Substitutions in a minibinder against ADAMTS-like protein 3

The target is ADAMTS-like protein 3 from Cervidae.

Target sequence: MGRELEDLEEVPPGNVLETFWELGNWTHCSATCGHLGAQVQRPQCLMANGQEVSEAFCDQLRKPRAAFQPCNIRDCPPRWLTGTWSECSVSCGEGFRSRQVTCKRTRANGTVQALPPRVCIPRDRPLGRRPCSSHPCVQGLVEQGNQVMLTNLVF

Starting binder sequence: MSRLSRRQRRELRRELRRRLREPTQASFFELLQDLADMELSEEEIEAIRRIVAAVREGRYDEIEDLEEEYEVDEVVLEVLREEQ

Co-folded model of the target and the binder:
């Protein structure tokens, strides 16, 4: 009958359970190498029995800051990096797009070092080119660069 | 994933610009702390962390994949485009 807010599984308004803040466990590291790997301990709201509860049950004015620390700060092995895909080589019909493919590694000191292609594994090399298609070229109209022209078919 | 308020977007834009101006490890960790203080969702913080790390390490191709994986607020992409 009187099962309003007080009958919910939430703590009634105006009553405070004995709760306290504690930093949780460190997360796993966000990276395996490089200079930006991070792990964090976030605050969690606990009851006296160690059970975690919603943060709403703890005093928000006493919430500790999350703790961050570097992890796995070391040179990365070489890897293939790709640039962004170019626009399609044609404005109508079928053509190709391309992107740069480079061998690089991230150093622990924060630099990204360019390396000769032979240093990276050839089997892992990403494609630098792929097909693309656009609307069909219409009869008597073709696109040459940035214009649509009547009469000549180029491509 | 929750939509950011106008106030949250303004604060996020300010902090991203401030921290990205100095591309050091220290500024990156200070950014992570600032994000944690803004009451952003864990998912939003993770998205920003991954995108900023990718930019700083030259992995620009990963940004499109990250945009698809996370519902990233446009303010983040706007600031990153300014810094490129």
């Amino acid at each position: 009958m009187g099962r309003e807010l007080e009958d919910l599984e939430e703590v009634p308004p105006g009553n405070v359970l004995e709760t306290f803040w504690e930093l949780g466990n460190w997360t796993h590291c966000s990276a395996t190498c490089g200079h930006l790997g991070a792990q964090v301990q976030r605050p969690q709201c606990l009851m006296a029995n160690g059970q975690e509860v919603s943060e709403a049950f703890c005093d928000q004015l006493r919430k500790p800051r999350a703790a961050f620390q570097p992890c796995n700060i070391r040179d990365c092995p070489p890897r293939w990096l790709t640039g962004t895909w170019s626009e399609c080589s044609v404005s109508c019909g079928e053509g190709f797009r391309s992107r740069q493919v480079t061998c690089k590694r991230t150093r622990a000191n924060g630099t990204v070092q360019a390396l000769p292609p032979r240093v990276c594994i050839p089997r892992d090399r990403p494609l630098g080119r792929r097909p693309c298609s656009s609307h069909p070229c219409v009869q008597g109209l073709v696109e040459q660069g940035n214009q649509v022209m009547l009469t000549n078919l180029v491509f | 994933m929750s939509r950011l308020s106008r106030r949250q977007r303004r604060e996020l834009r300010r902090e991203l610009r401030r921290r990205l101006r100095e591309p050091t490890q220290a500024s990156f960790f200070e950014l992570l702390q600032d994000l944690a203080d803004m009451e952003l969702s864990e998912e939003e913080i993770e998205a920003i962390r991954r995108i900023v790390a990718a930019v700083r390490e030259g992995r620009y191709d990963e940004i499109e994949d990250l945009e698809e994986e996370y519902e990233v607020d446009e303010v983040v992409l706007e600031v990153l485009r300014e810094e490129q």

All structures and changes in binding described here are predicted by computation, and none has been measured.

1. What does Glu64→Pro do in the binder's fourth helix? Computed binding goes down sharply, so the starting design remains the parent sequence, on which the next candidate is built. Glu64 has no steady contact with the target, yet with proline there the binder cannot be placed with confidence. Lost contacts do not explain this. Proline lacks a backbone NH and restricts the chain's geometry, so it may distort the helix.

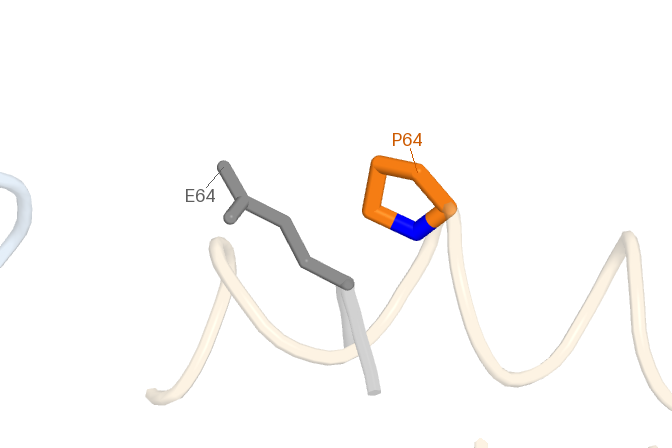
Glu64→Pro is shown with the old side chain gray and the new one orange; target residues, blue in other close-ups, are too distant to be drawn. Throughout, dashed lines are the polar contacts of just the one model drawn; the discussion ignores those that don't recur across predictions.

2. How does the binder respond to Glu57→Gln in its third helix? There is a large drop in computed binding. Glu57 rests against the target's Thr106, whereas the glutamine candidate has no reliable predicted position on the target. Glutamine is nearly the same size but neutral, which suggests that the negative charge matters, although the contact with Thr106 does not show why.

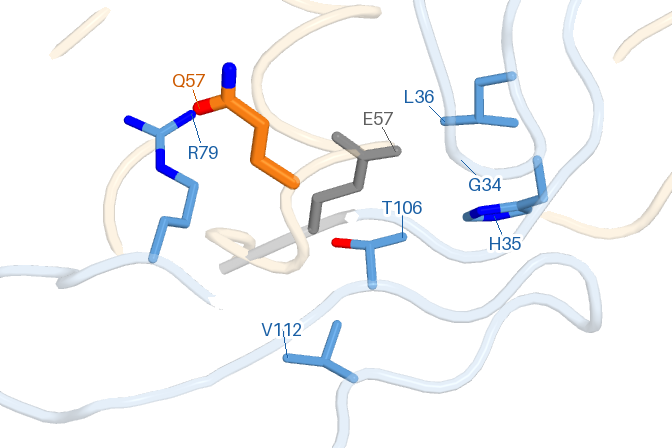
Glu57→Gln is overlaid on the earlier design's pose, with target residues including His35, Leu36, Arg79 and Thr106.

3. What follows from Asp61→Glu in the binder's fourth helix? Computed binding falls steeply. Asp61 forms a hydrogen bond with Thr82 in a target loop, and after the substitution the arrangement of the complex is uncertain. The charge is unchanged and the side chain is just one methylene longer, so this spot may have little room for extra length.

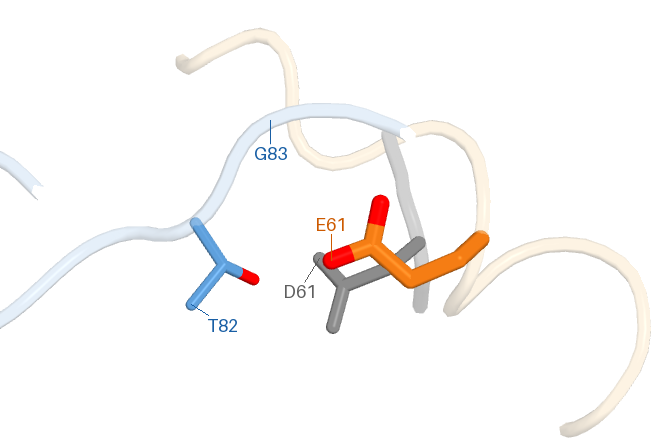
Asp61→Glu appears beside the target's Thr82 and Gly83.

4. And what about Asp61→Arg at the same position? Computed binding again goes far down. The parent sequence has the hydrogen bond to the target's Thr82, but this candidate gives no dependable model from which to read new contacts. Since long side chains of either charge fare badly, size seems a likelier cause than charge.

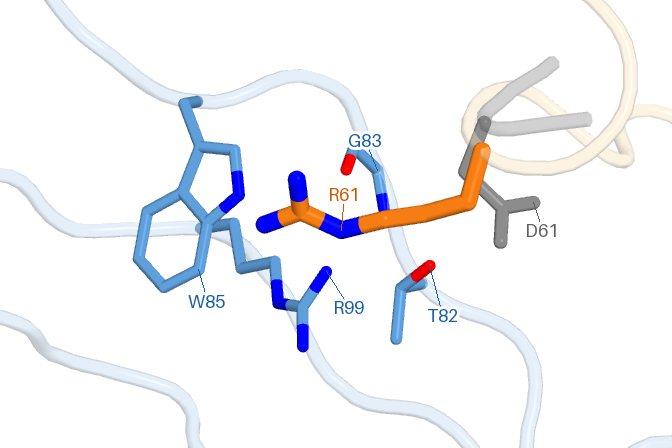
Asp61→Arg is laid onto the earlier design's pose, with the target's Thr82, Gly83, Trp85 and Arg99.

5. What is the effect of Arg59→Ala, in the loop between the binder's third and fourth helices? It lowers computed binding greatly. Arg59 lies against the target's Leu81 while also sitting near the like charge of the target's Arg79. Alanine removes that potential repulsion, but the binder no longer docks in a convincing way. The hydrocarbon stretch of arginine probably provides a contact with Leu81 that a methyl group cannot replace.

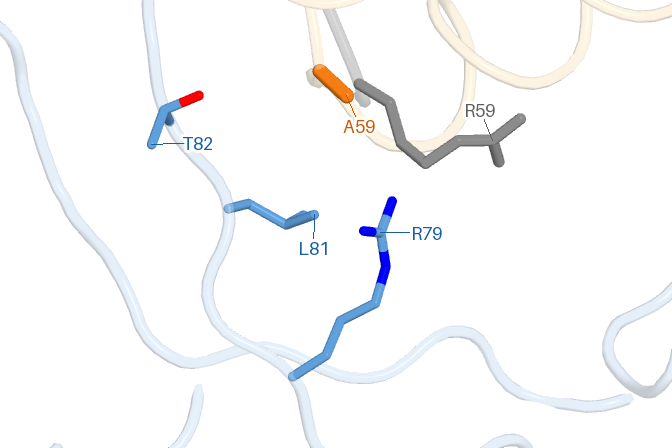
Arg59→Ala is drawn with the target's Arg79, Leu81 and Thr82.

6. How does Leu32→Tyr fare in the binder's second helix? Computed binding goes down by a wide margin. Leu32 makes a nonpolar contact with Phe68 on a target strand, and with tyrosine the binder's placement becomes unclear. A rigid ring tipped with a hydroxyl may not fit a space that suits leucine.

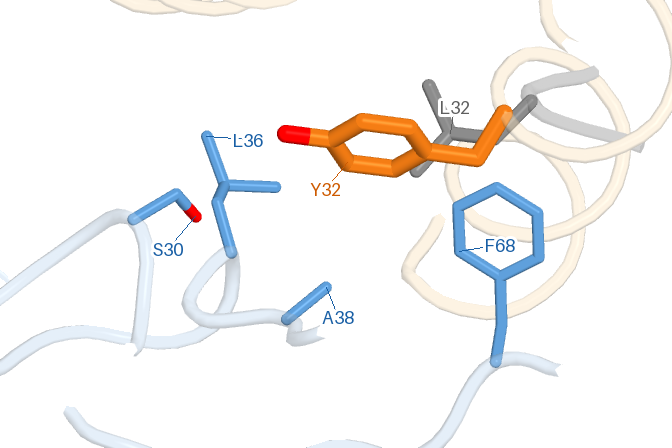
Leu32→Tyr is shown among the target's Ser30, Leu36, Ala38 and Phe68.

7. What happens with Ala36→Tyr, one turn farther along that helix? Computed binding goes up, and this candidate becomes the parent sequence. Ala36 touches only the target's Phe68. Tyrosine keeps that contact and extends to the target's Val40, Arg42 and Ala66. The ring appears to cover surface that alanine leaves open, enough to outweigh the loss of a hydrogen bond from the binder's Gln33 to the backbone of the target's Ala66.

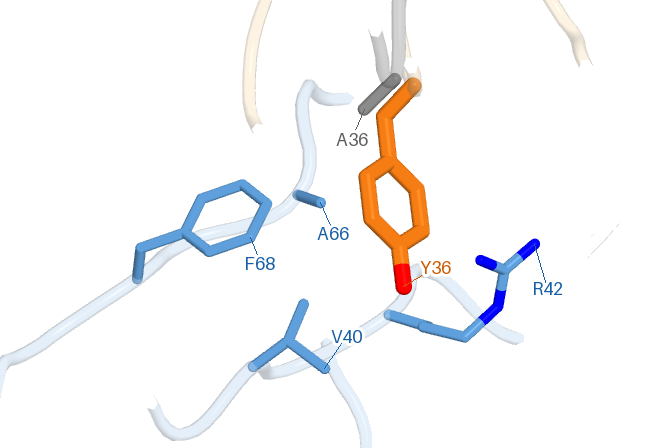
Ala36→Tyr is shown with the target's Val40, Arg42, Ala66 and Phe68.

8. What does Glu57→Gln do now that the binder carries Tyr36? Computed binding drops far below that of the new parent sequence. Glutamate still meets the target's Thr106, and glutamine again leaves the complex without a trustworthy arrangement. The added packing on the second helix apparently cannot make up for this change on the third.

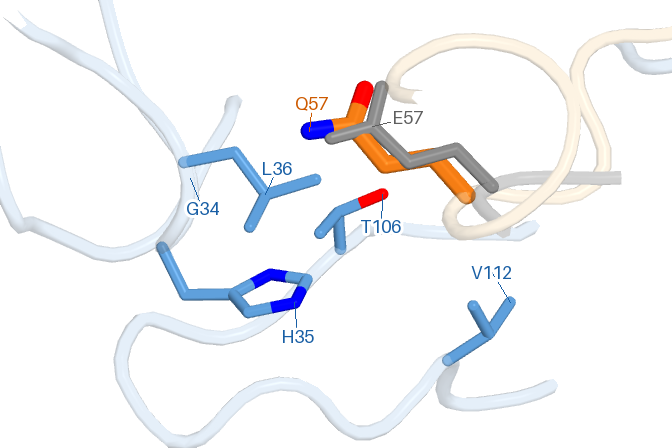
Glu57→Gln appears with the target's Gly34, His35, Leu36, Thr106 and Val112.

9. What comes of reversing a charge in the binder's loop with Arg59→Glu? Computed binding goes down. Glu59 keeps the contact with the target's Leu81 and forms a salt bridge with the target's Arg79, but the binder's Glu62 loses its own bridge to that arginine. The new pairing thus replaces an existing one, which may be why it brings no gain. Arg59 stays.

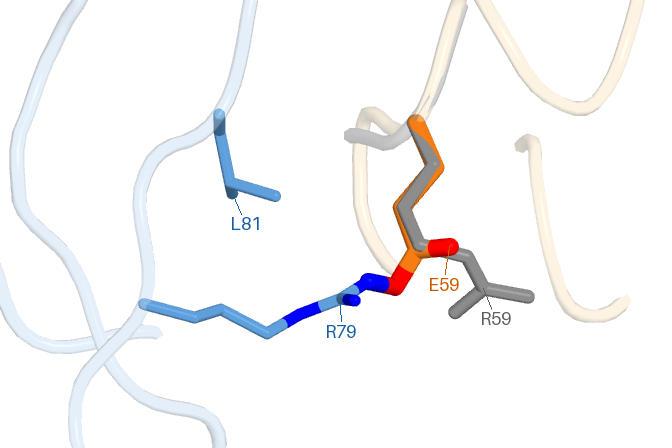
Arg59→Glu is drawn beside the target's Arg79 and Leu81.

10. Does Gln33→Asn in the binder's second helix change anything? Yes, computed binding declines. Gln33 lies against both Arg65 and Phe68 of the target, while asparagine retains only Phe68. The amide group is the same, so the likely cause is reach: a side chain shorter by one carbon no longer spans the two neighbors.

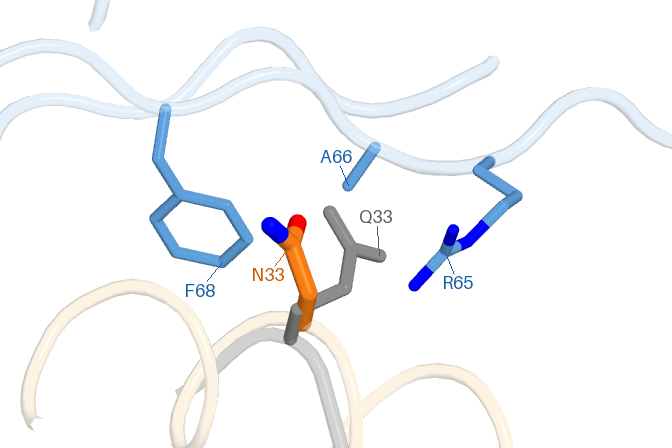
Gln33→Asn is shown near the target's Arg65, Ala66 and Phe68.

11. Where does Phe28→Val, also in the second helix, leave the binder? Its computed binding is much lower. Phe28 presses against Leu36 in a target loop, and the valine candidate yields no credible bound structure. Valine is also hydrophobic, but it is probably too short to replace the ring, and its branching next to the backbone is less favorable in a helix.

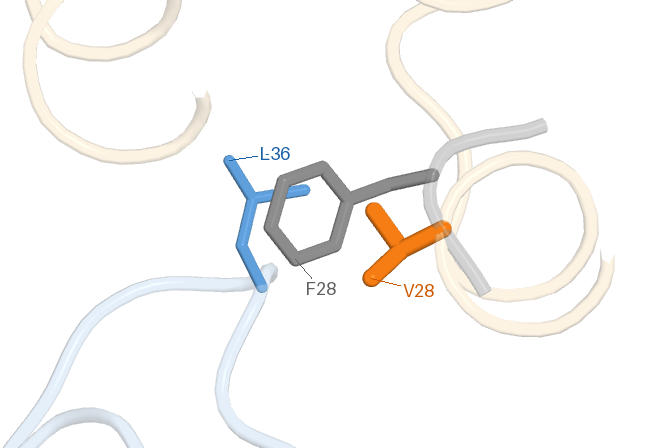
Phe28→Val appears next to the target's Leu36.

12. What is the result of Leu32→Val in the binder? Computed binding goes down heavily. Where leucine contacts the target's Phe68, valine leaves the whole docking arrangement in doubt. With both the larger tyrosine and the smaller valine doing poorly, this position seems to depend on leucine's particular length and shape.

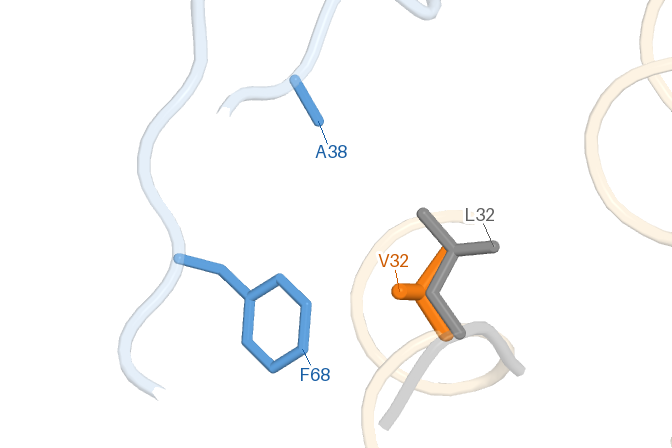
Leu32→Val is drawn with the target's Ala38 and Phe68.

13. How does an acid in the binder's second helix, Gln33→Asp, compare with the parent sequence? Computed binding falls a long way. Aspartate touches the target's Arg65 and forms a salt bridge with it, but gives up glutamine's contact with the target's Phe68. Like asparagine, it seems too short to reach both. The cost of taking a charged group out of water and aspartate's weak preference for helices may add to the loss.

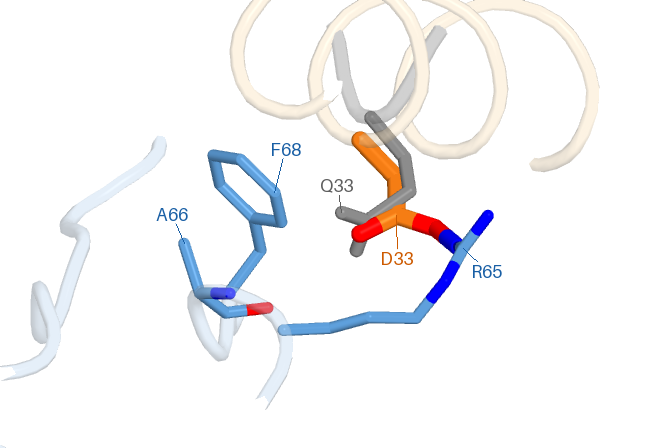
Gln33→Asp is shown alongside the target's Arg65, Ala66 and Phe68.

14. What happens when Asp61→Gly removes a side chain from the binder's fourth helix? Computed binding goes up, and Gly61 joins Tyr36 in the parent sequence. Aspartate touches and hydrogen-bonds to the target's Thr82, whereas glycine forms a hydrogen bond with it from backbone to backbone. Glycine's small size and flexibility may let the two main chains meet more comfortably, which also fits the poor results with glutamate and arginine.

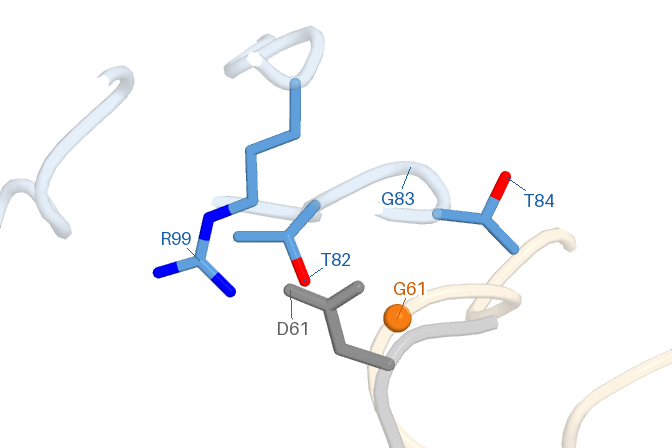
Asp61→Gly appears with the target's Thr82, Gly83, Thr84 and Arg99.

15. How does Glu57→Gln behave in a binder with both Tyr36 and Gly61? Computed binding goes down sharply. This time the candidate's contacts can be read. Glu57 lies against the target's Leu36 and Thr106, and glutamine keeps only Thr106. Farther away, the binder's Phe29 loses touch with the target's Phe68, and the binder's Tyr36 with the target's Ala66. These distant losses suggest that neutralizing position 57 shifts how the whole binder sits.

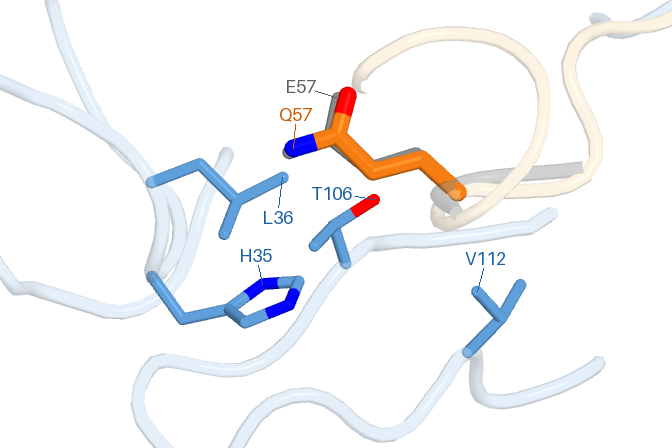
Glu57→Gln is drawn among the target's His35, Leu36, Thr106 and Val112.

16. What does Arg56→Tyr do in the binder's third helix? It raises computed binding, and Tyr56 is carried forward with Tyr36 and Gly61. Both the old and the new side chain contact the target's Leu36, so no new partner explains the gain. A plausible reading is that an aromatic face suits this nonpolar leucine better than a flexible, charged arginine does.

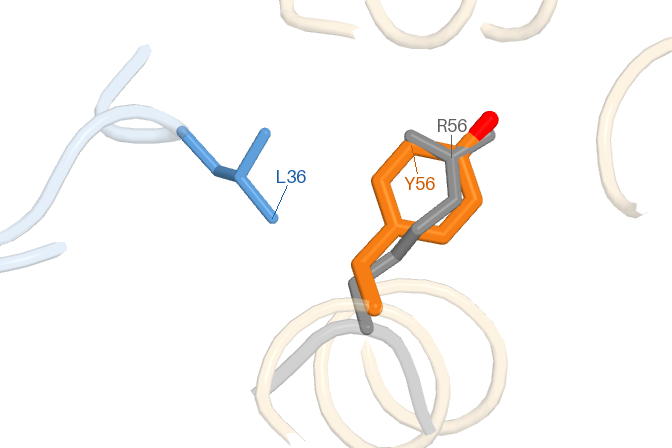
Arg56→Tyr is shown beside the target's Leu36.

17. What is the outcome of Gln25→Phe, early in the binder's second helix? Computed binding goes down. Gln25 forms a hydrogen bond to the backbone of the target's His35. Phenylalanine settles against the target's His35 and Pro70, but its side chain cannot make that bond. The directional polar contact appears to be worth more here than the added packing.

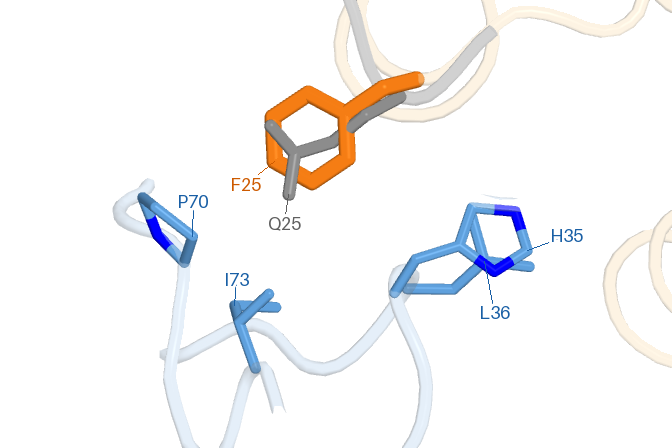
Gln25→Phe appears with the target's His35, Leu36, Pro70 and Ile73.

18. How does a nonpolar side chain, Glu57→Ile, fare in the binder's third helix? Computed binding decreases, and the parent sequence is kept. Glutamate sits against the target's Leu36 and Thr106, while isoleucine only grazes those residues and the target's His35, Leu81 and Val112. Together with the glutamine candidates, this suggests that the site prefers glutamate's charge and shape, even though Glu57 shows no salt bridge.

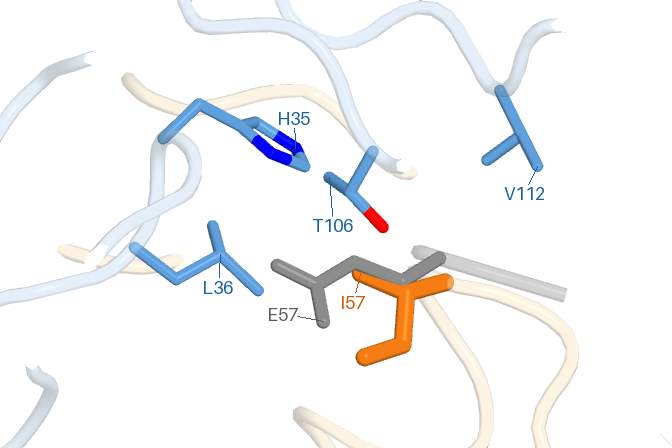
Glu57→Ile is drawn with the target's His35, Leu36, Thr106 and Val112.

The best design overall carries Ala36→Tyr/Arg56→Tyr/Asp61→Gly. Its computed binding is far above that of the starting design, and its interface is predicted with confidence.

Final binder sequence: MSRLSRRQRRELRRELRRRLREPTQASFFELLQDLYDMELSEEEIEAIRRIVAAVYEGRYGEIEDLEEEYEVDEVVLEVLREEQ

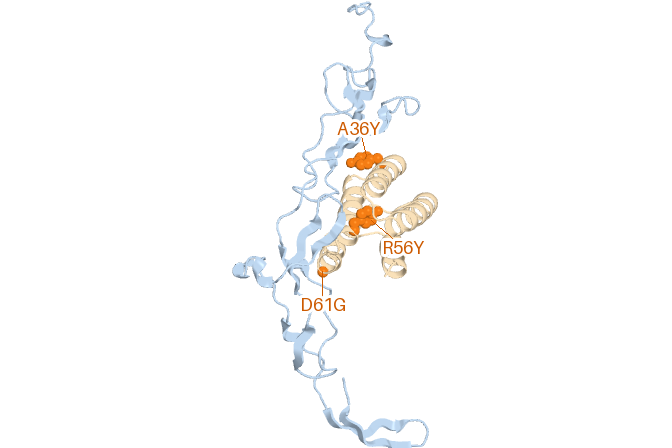
The whole final complex is shown with the target pale blue, the binder pale orange and the side chains that differ from the start as orange spheres.

What, then, does this target want from a binder? The predictions favor a hydrophobic and aromatic face on the binder's second helix, centered on the target's Phe68. The binder's Phe29, Leu32, Gln33 and Tyr36 all meet that ring, and Phe29 also covers the target's Ala38, Gln69 and Pro70. Among the residues tried, position 32 does best with leucine, position 33 with the reach of glutamine, and position 36 with tyrosine, which in the final model also hydrogen-bonds to the target's Arg42. Around the target's Leu36, the predictions favor aromatic rings at binder positions 28 and 56, with glutamate at 57.

Polar contacts surround this packing. The binder's Gln25 bonds to the backbone of the target's His35, and its Gly61 to the backbone of the target's Thr82. Its Arg59 lies on the target's Leu81, leaving the target's Arg79 to pair with the binder's Glu62. The binder's Asp37, Glu39 and Glu42 form modelled salt bridges with the target's Arg65, Lys63 and Arg42, respectively, although no substitution tests those acids.

The predictions disfavor shortening the side chains at binder positions 28, 32, 33 and 59, placing tyrosine at 32 or a long side chain at 61, neutralizing Glu57, and putting proline at 64. They also caution against gaining a salt bridge or a nonpolar contact at the expense of an existing interaction, as at positions 25, 33 and 59. The aromatic substitutions that raise computed binding keep the contact that the old side chain makes.